The target was an RNase H type-1 domain-containing protein.

Target sequence: MRKIHIAIDVDGSPSGYISWHNHFQNKSKIRTLKPYKKNERYGVQRMEMLAIYFAISDNLKIFKTKLKKRGKRKIIVIRSDSKSTIEQLNKRSKVKDEIIKRVYNSIIRIIEKISCTLVFDYLRRTNNRAGKILEIIRKENRYGYHFPHVKNTTD

Starting nanobody sequence: EVQLQESGGGLVQAGGSLRLSCAASGSLSKFFLMGWYRQAPGKQREVVAVILNTGTMYYVDSVKGRFTISRDNAKNTVYLQMNSLKPEDTAVYYCNVVGDEDLDREEWGKGTLVTVSS

In silico complex, binder last:
């Protein structure tokens, strides 16, 4: 029997926005949270971890409903373009910031209560739908503010 | 390659309404994100409204409650209904789309001028 695979892209911005995109249902969400100052230590990383927390909590009903059939184990992939956040969730890097640690612990408690397998993967920014949403809507993202991903502008 | 054609711009008195249209040369189903941007003289281009293929919408604060973005997939057209127009809304309005399978592929219209007189 084939595994059912749910993929969710996430992104967070210190400007106070987080987003997720659920590829299984073709649904997206944007949440507005309290922003961090531009140079706030850990501001980016806090919002990236919060984005994962909200992606899981906002989709929890679907995770539970899909898990009830014949011992079949579903794999859910949460994808972020934050390598440090992914490394922390895969237990390859320690969480030092107190706020990130609280969010991380909240995620772990949710995972312990569900019978599916959550996997945390790196996703290149160019493929991150949640990231594109935030790129467009951030107050700092006027159209002229765009990160080229690979292009050499002298061509 | 998709071409975008804006229409519906013009001169209107403050308090008036306009409806902008953006006709795409191909199916809207190929886009993840469709939006309206504007550029006033001497200013940088800014986002006005966005609609995702998921139905999620975003509006810049200055237009919330006055502008409505929508789409008609049968006509391959994105709309911006602009009500209660203010002189501050005077700008060239651009339609933009982002590819569903390639988020780095953006297409832009040539723009349509909206002038709001006091």
């Amino acid at each position: 029997m084939r595994k059912i695979h749910i993929a969710i892209d996430v992104d967070g911005s210190p400007s106070g926005y987080i987003s997720w995109h659920n590829h299984f249902q073709n649904k997206s969400k944007i949440r507005t949270l309290k922003p961090y100052k531009k140079n706030e230590r850990y501001g980016v990383q806090r919002m990236e971890m919060l984005a994962i927390y909200f992606a899981i909590s906002d989709n929890l009903k679907i995770f539970k409903t899909k898990l009830k059939k014949r011992g079949k184990r579903k794999i859910i992939v949460i994808r972020s373009d934050s390598k440090s956040t992914i490394e922390q969730l895969n237990k390859r890097s320690k969480v030092k910031d107190e706020i990130i640690k609280r969010v991380y612990n909240s995620i772990i408690r949710i995972i312990e209560k569900i019978s599916c397998t959550l996997v945390f993967d790196y996703l290149r920014r160019t493929n991150n739908r949640a990231g594109k949403i935030l790129e467009i809507i951030r107050k700092e993202n006027r159209y002229g503010y765009h990160f080229p991903h690979v292009k050499n502008t002298t061509d | 390659e998709v071409q975008l054609q804006e229409s519906g711009g013009g001169l209107v008195q403050a308090g008036g309404s306009l409806r902008l249209s953006c006709a795409a040369s191909g199916s809207l189903s190929k886009f993840f994100l469709m939006g309206w941007y504007r550029q006033a003289p001497g200013k940088q281009r800014e986002v006005v409204a966005v609609i995702l293929n998921t139905g999620t919408m975003y509006y810049v604060d200055s237009v919330k409650g006055r502008f409505t973005i929508s789409r008609d997939n049968a006509k391959n057209t994105v709309y911006l209904q602009m009500n209660s127009l203010k002189p501050e809304d005077t700008a060239v309005y651009y339609c933009n789309v982002v590819g569903d399978e390639d988020l780095d592929r953006e297409e832009w219209g040539k723009g349509t001028l909206v002038t709001v007189s006091s």

All structures and binding outcomes described here were computed predictions, not measurements.

## Variant 1: T54S

T54S removed a methyl group from binder T54 (CDR2, numbered sequentially), which rested against target N26, K27 and S28. The mutation was informative in that it impaired predicted binding, so the starting design remained the baseline. No reliable pose emerged, but the methyl may have helped the loop fit this target strand.

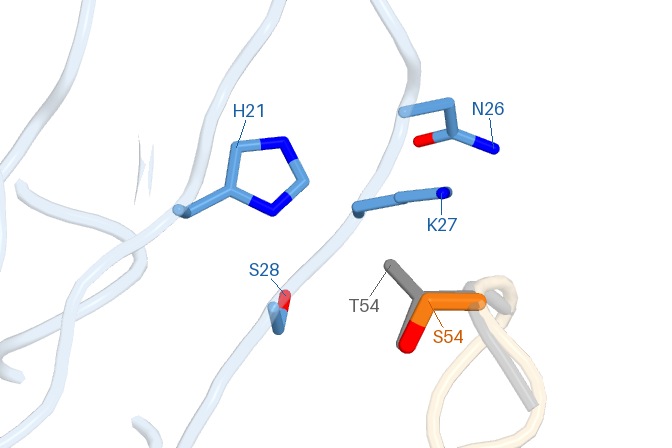
T54S is overlaid on the earlier pose near target H21, N26, K27 and S28, with the old side chain gray, the new orange and target residues blue. Here and below, any dashes link polar atoms that lie close in one sampled model; only those that persist from model to model count as bonds in the text.

## Variant 2: F32E+Y58M

This pair replaced binder F32 in CDR1, which contacted target R129 and I133, and Y58 in CDR2, which contacted target I137. By the model's reckoning, the variant bound far more weakly than the baseline. It could not be placed confidently. Burying a charge beside I133 was a plausible cost, although neither mutation was tested alone.

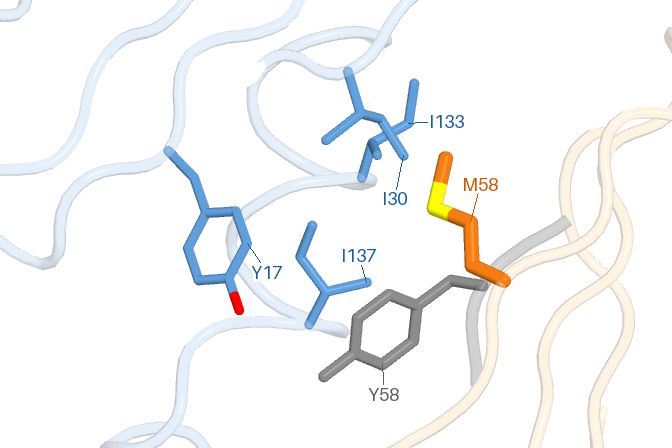
Y58M is overlaid on the earlier pose near target Y17, I30, I133 and I137.

## Variant 3: Y58F

Y58F removed the hydroxyl from the binder ring lying against target I137. Once it was in the sequence, predicted affinity was higher, and this variant became the baseline. F58 retained I137 and added target Y17, while binder L103 gained packing against target K132. A less polar ring probably suited the hydrophobic surface of Y17 and I137.

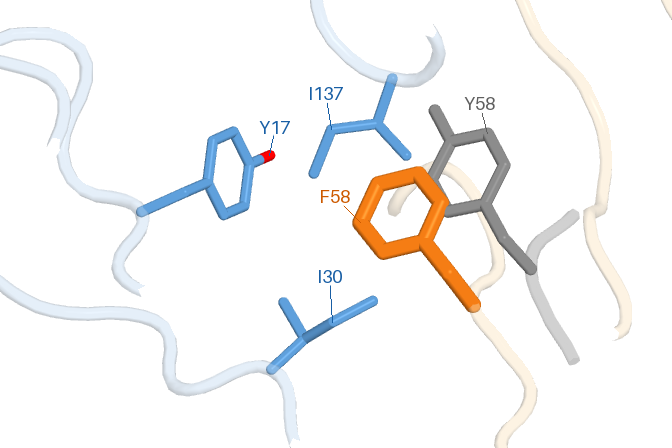
Y58F is shown with target Y17, I30 and I137.

## Variant 4: F32L

F32L substituted a branched aliphatic group for the binder ring touching target R129 and I133. When it was applied, predicted binding fell far below the baseline. No dependable pose was found, but the loss suggested that hydrophobicity alone could not replace the broad, flat ring.

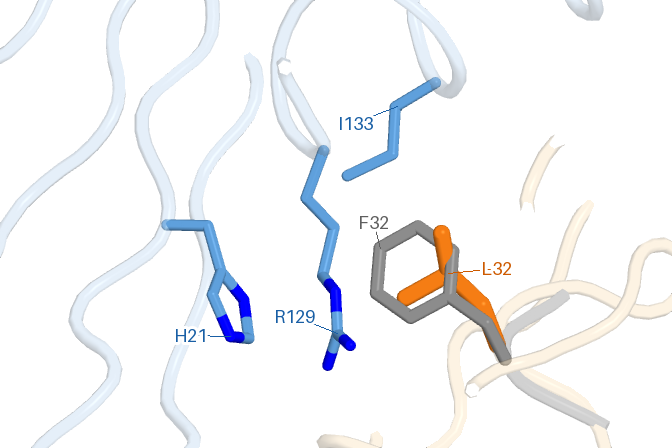
F32L is shown with target H21, R129 and I133.

## Variant 5: L52F

L52F enlarged the binder's CDR2 leucine that sat against target I133. On evaluation, the variant was predicted to bind far more weakly than the baseline. Its placement was uncertain; the space beside the target helix may have been poorly shaped for a rigid ring.

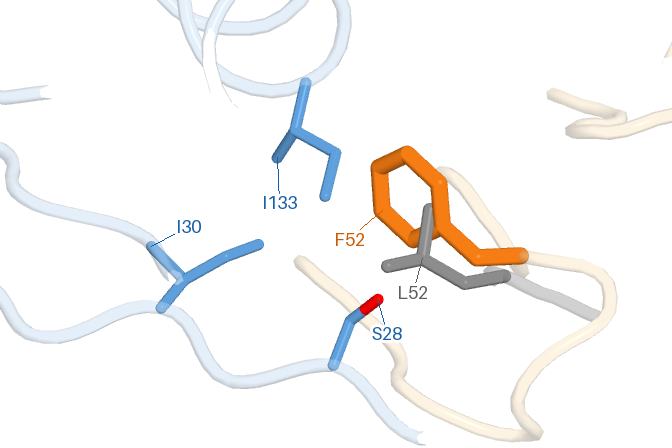
L52F is shown with target S28, I30 and I133.

## Variant 6: T56D

T56D put a negative charge at binder T56 in CDR2, which touched target S28 and hydrogen-bonded to its backbone. In terms of predicted binding, the variant was severely impaired relative to the baseline. No pose was trustworthy, but aspartate, lacking threonine's hydroxyl donor, may have been unable to preserve that bond.

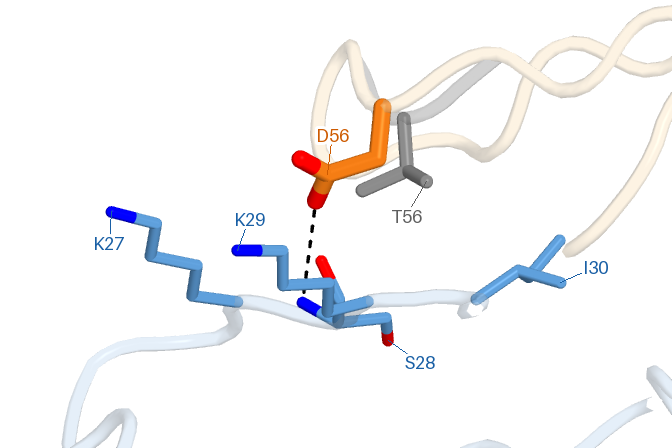
T56D is shown with target K27, S28, K29 and I30.

## Variant 7: N53L

N53L introduced a hydrophobic side chain at a binder CDR2 position that only grazed target N26. It was notable for weakening predicted binding against the baseline. L53 made no persistent target contact, although binder Y37 gained one with target Y145. These contacts did not explain the loss.

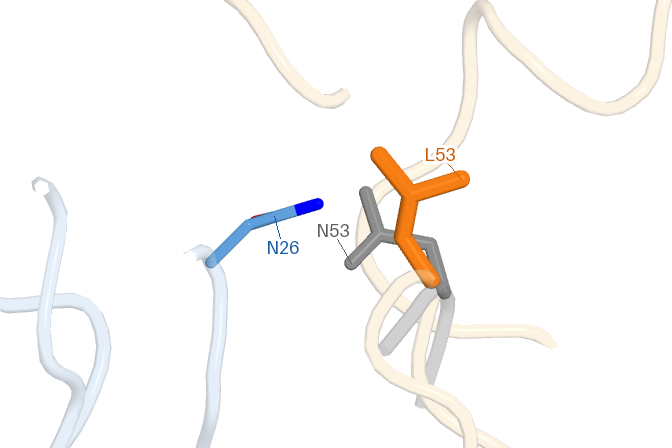
N53L is shown with target N26.

## Variant 8: N96R

N96R placed a long, positive side chain at binder N96 in CDR3, which had marginal contact with target I136. The model judged this variant a far weaker binder than the baseline. It gave no convincing pose, leaving crowding or repulsion from nearby target K132 and K139 as possible causes.

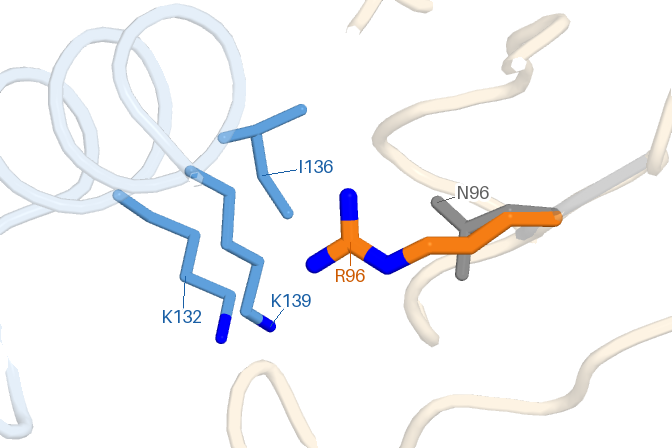
N96R is overlaid on the earlier pose near target K132, I136 and K139.

## Variant 9: F32Y

F32Y added a hydroxyl to the binder ring contacting target R129 and I133. With it in place, computed affinity was lower than the baseline's. In a shifted pose, Y32 kept R129 and hydrogen-bonded to its backbone but lost I133, which binder L33 and V50 now touched. Binder T54 also gained a hydrogen bond to target S28. Together with F32L, this suggested that the site preferred a side chain both aromatic and nonpolar.

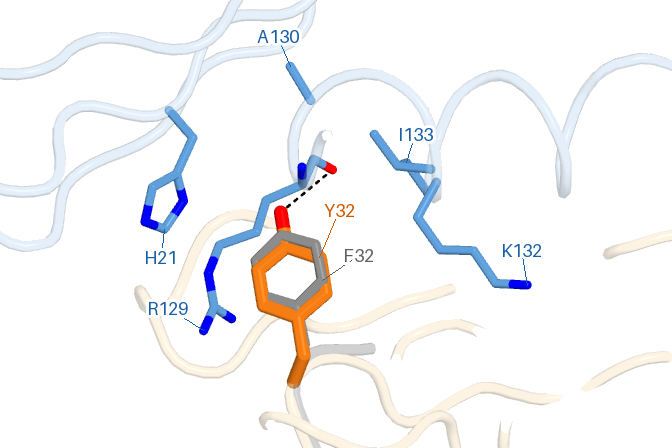
F32Y is shown with target H21, R129, A130, K132 and I133.

## Variant 10: D104Y

D104Y replaced a binder CDR3 aspartate that just brushed target T126. When it was introduced, predicted binding stayed about level, and the baseline was retained. The pose moved and Y104 settled against T126, suggesting that extra packing there offered little net benefit.

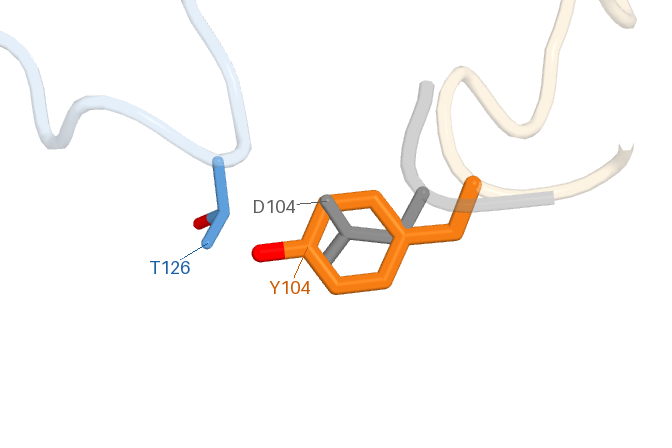
D104Y is shown with target T126.

## Variant 11: T54S+E106R

This pair altered binder T54, which lay against target N26, K27 and S28, and E106 in CDR3, which formed salt bridges with target K132 and K139 while close to target E135. When evaluated, it showed weaker predicted binding than the baseline. In the altered pose, S54 only skimmed N26, and R106 lost both bridges and faced the like-charged K139. Since T54S was unfavorable alone, the cost of the charge reversal remained unclear.

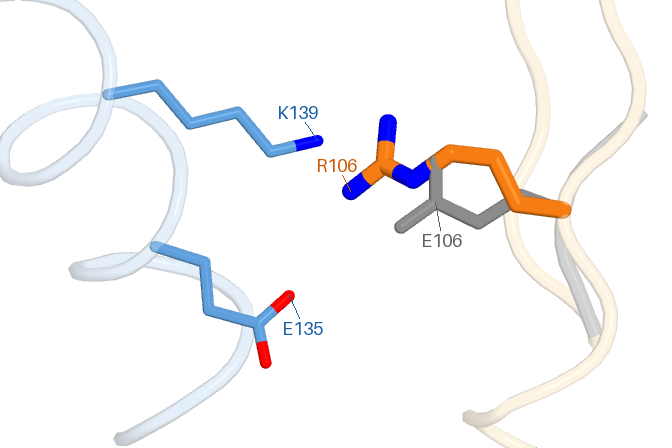
E106R is shown near target E135 and K139, with the old binder overlaid on the new pose.

## Variant 12: T56W

T56W put a bulky indole in place of the binder threonine that hydrogen-bonded to the backbone of target S28. Modelled binding was greatly impaired compared with the baseline. No pose could be assigned confidently. As with T56D, the result suggested that this strand favored a small, neutral hydrogen-bonding partner.

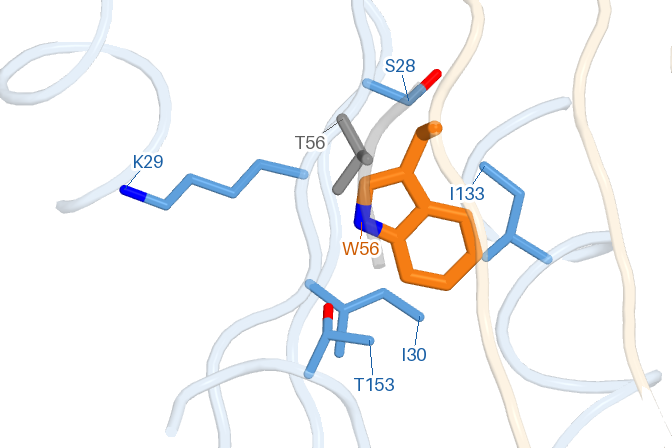
T56W is shown with target S28, K29, I30, I133 and T153.

## Variant 13: L52F+L103Q

These mutations changed binder L52, which touched target I133, and L103 in CDR3, which contacted target N127, R129 and K132 and made a backbone hydrogen bond to K132. The pair merited attention because it reduced predicted binding relative to the baseline. The pose shifted: F52 touched target S28 and I133, while Q103 kept only packing against K132. Binder T54 lost its packing with target N26 and S28, and binder V98 lost target K132. Disruption at both strand and helix probably contributed, although L103Q's share was unresolved.

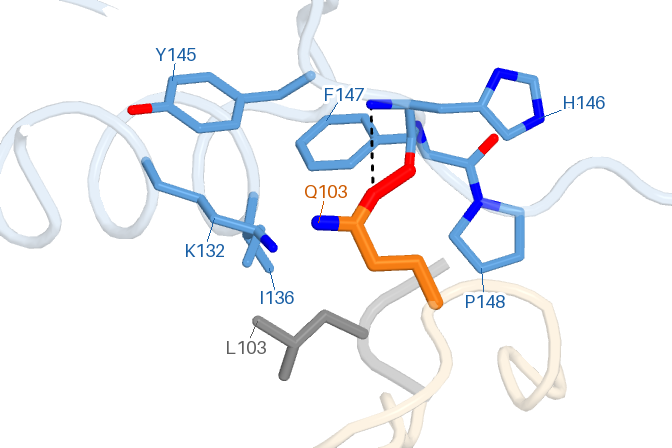
L103Q is shown near target K132, I136, Y145 and F147, with the old binder overlaid on the new pose.

## Variant 14: F58W+E106Q

This pair enlarged binder F58, which contacted target Y17 and I137, and neutralized binder E106, which bridged to target K132 and K139 near target E135. By the model's estimate, the variant bound more strongly than the baseline, which it replaced. In a shifted pose, W58 retained both contacts and reached target I30, while Q106 scarcely met K132. The indole may have covered the hydrophobic patch more fully, and relief of repulsion from E135 may have offset the lost bridges. Neither mutation could be credited separately.

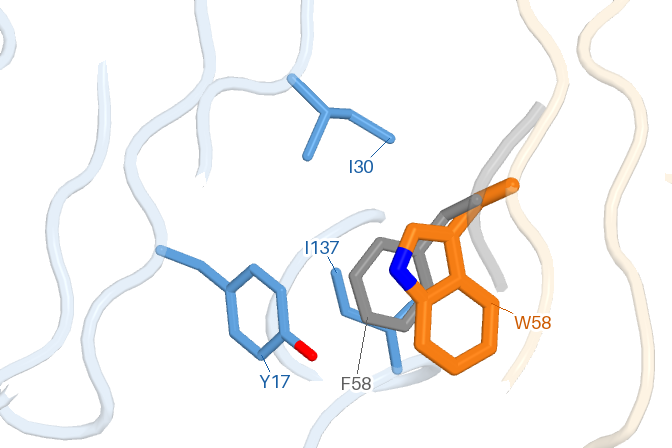
F58W is shown with target Y17, I30 and I137.

## Variant 15: T54S+T56D

These mutations replaced binder T54, which contacted target N26, K27 and S28, and binder T56, which hydrogen-bonded to the S28 backbone. Once both were present, expected affinity was far below the new baseline's. S54 touched K27 and bonded to the S28 backbone, while D56 bonded to the backbone of target I30. The new bonds apparently did not compensate for reduced packing and the added charge.

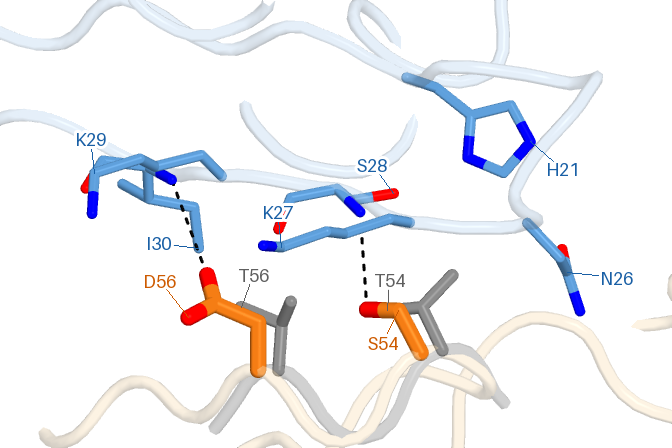
T54S+T56D is shown with target H21 and N26 through I30.

## Variant 16: L52F

L52F again replaced the binder leucine against target I133, now alongside binder W58 and Q106. When it was applied, predicted binding dropped far below the baseline. F52 contacted target I30 and I133, but the pose moved, and binder T54 and T56 both lost packing against target S28. The larger ring probably displaced CDR2 from the strand.

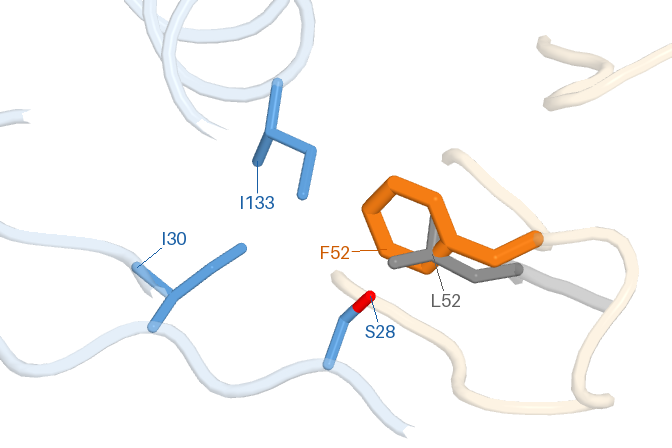
L52F is shown beside target S28, I30 and I133.

## The final design and the target's preferences

The best design was variant 14, carrying Y58W+E106Q relative to the start. Its predicted binding was far better than the starting design's, and its interface was modelled with moderate confidence.

Final sequence: EVQLQESGGGLVQAGGSLRLSCAASGSLSKFFLMGWYRQAPGKQREVVAVILNTGTMWYVDSVKGRFTISRDNAKNTVYLQMNSLKPEDTAVYYCNVVGDEDLDRQEWGKGTLVTVSS

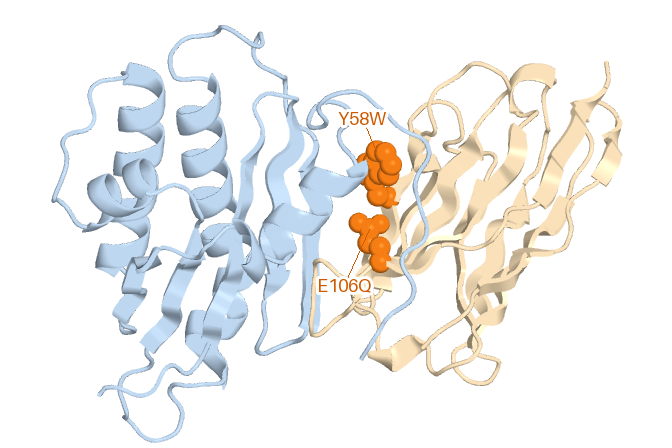
The final complex is shown with the target pale blue, the binder pale orange and the side chains of Y58W+E106Q as orange spheres.

The predictions favored a binder spanning the target's helix and neighboring strand. Binder F32 and L52 met target I133, and binder L33 and V47 met target I136. In CDR3, D100 formed a salt bridge with target R129, while V98 and L103 lay against target K132. Framework Q39 and Q44 touched target F147 and Y145, respectively. Of these binder positions, only 32 and 52 were varied individually.

The preferred binder side chains were phenylalanine at 32, leucine at 52, and threonines at 54 and 56 for close packing and backbone hydrogen bonding along the strand. Position 58 favored a hydrophobic aromatic against target Y17, I30 and I137, with tryptophan faring best in combination with neutral Q106. Position 104 tolerated tyrosine without gain. The predictions argued against leucine or tyrosine at 32, added bulk at 52, leucine at 53, serine at 54, an acidic or bulky residue at 56, and arginine at 96.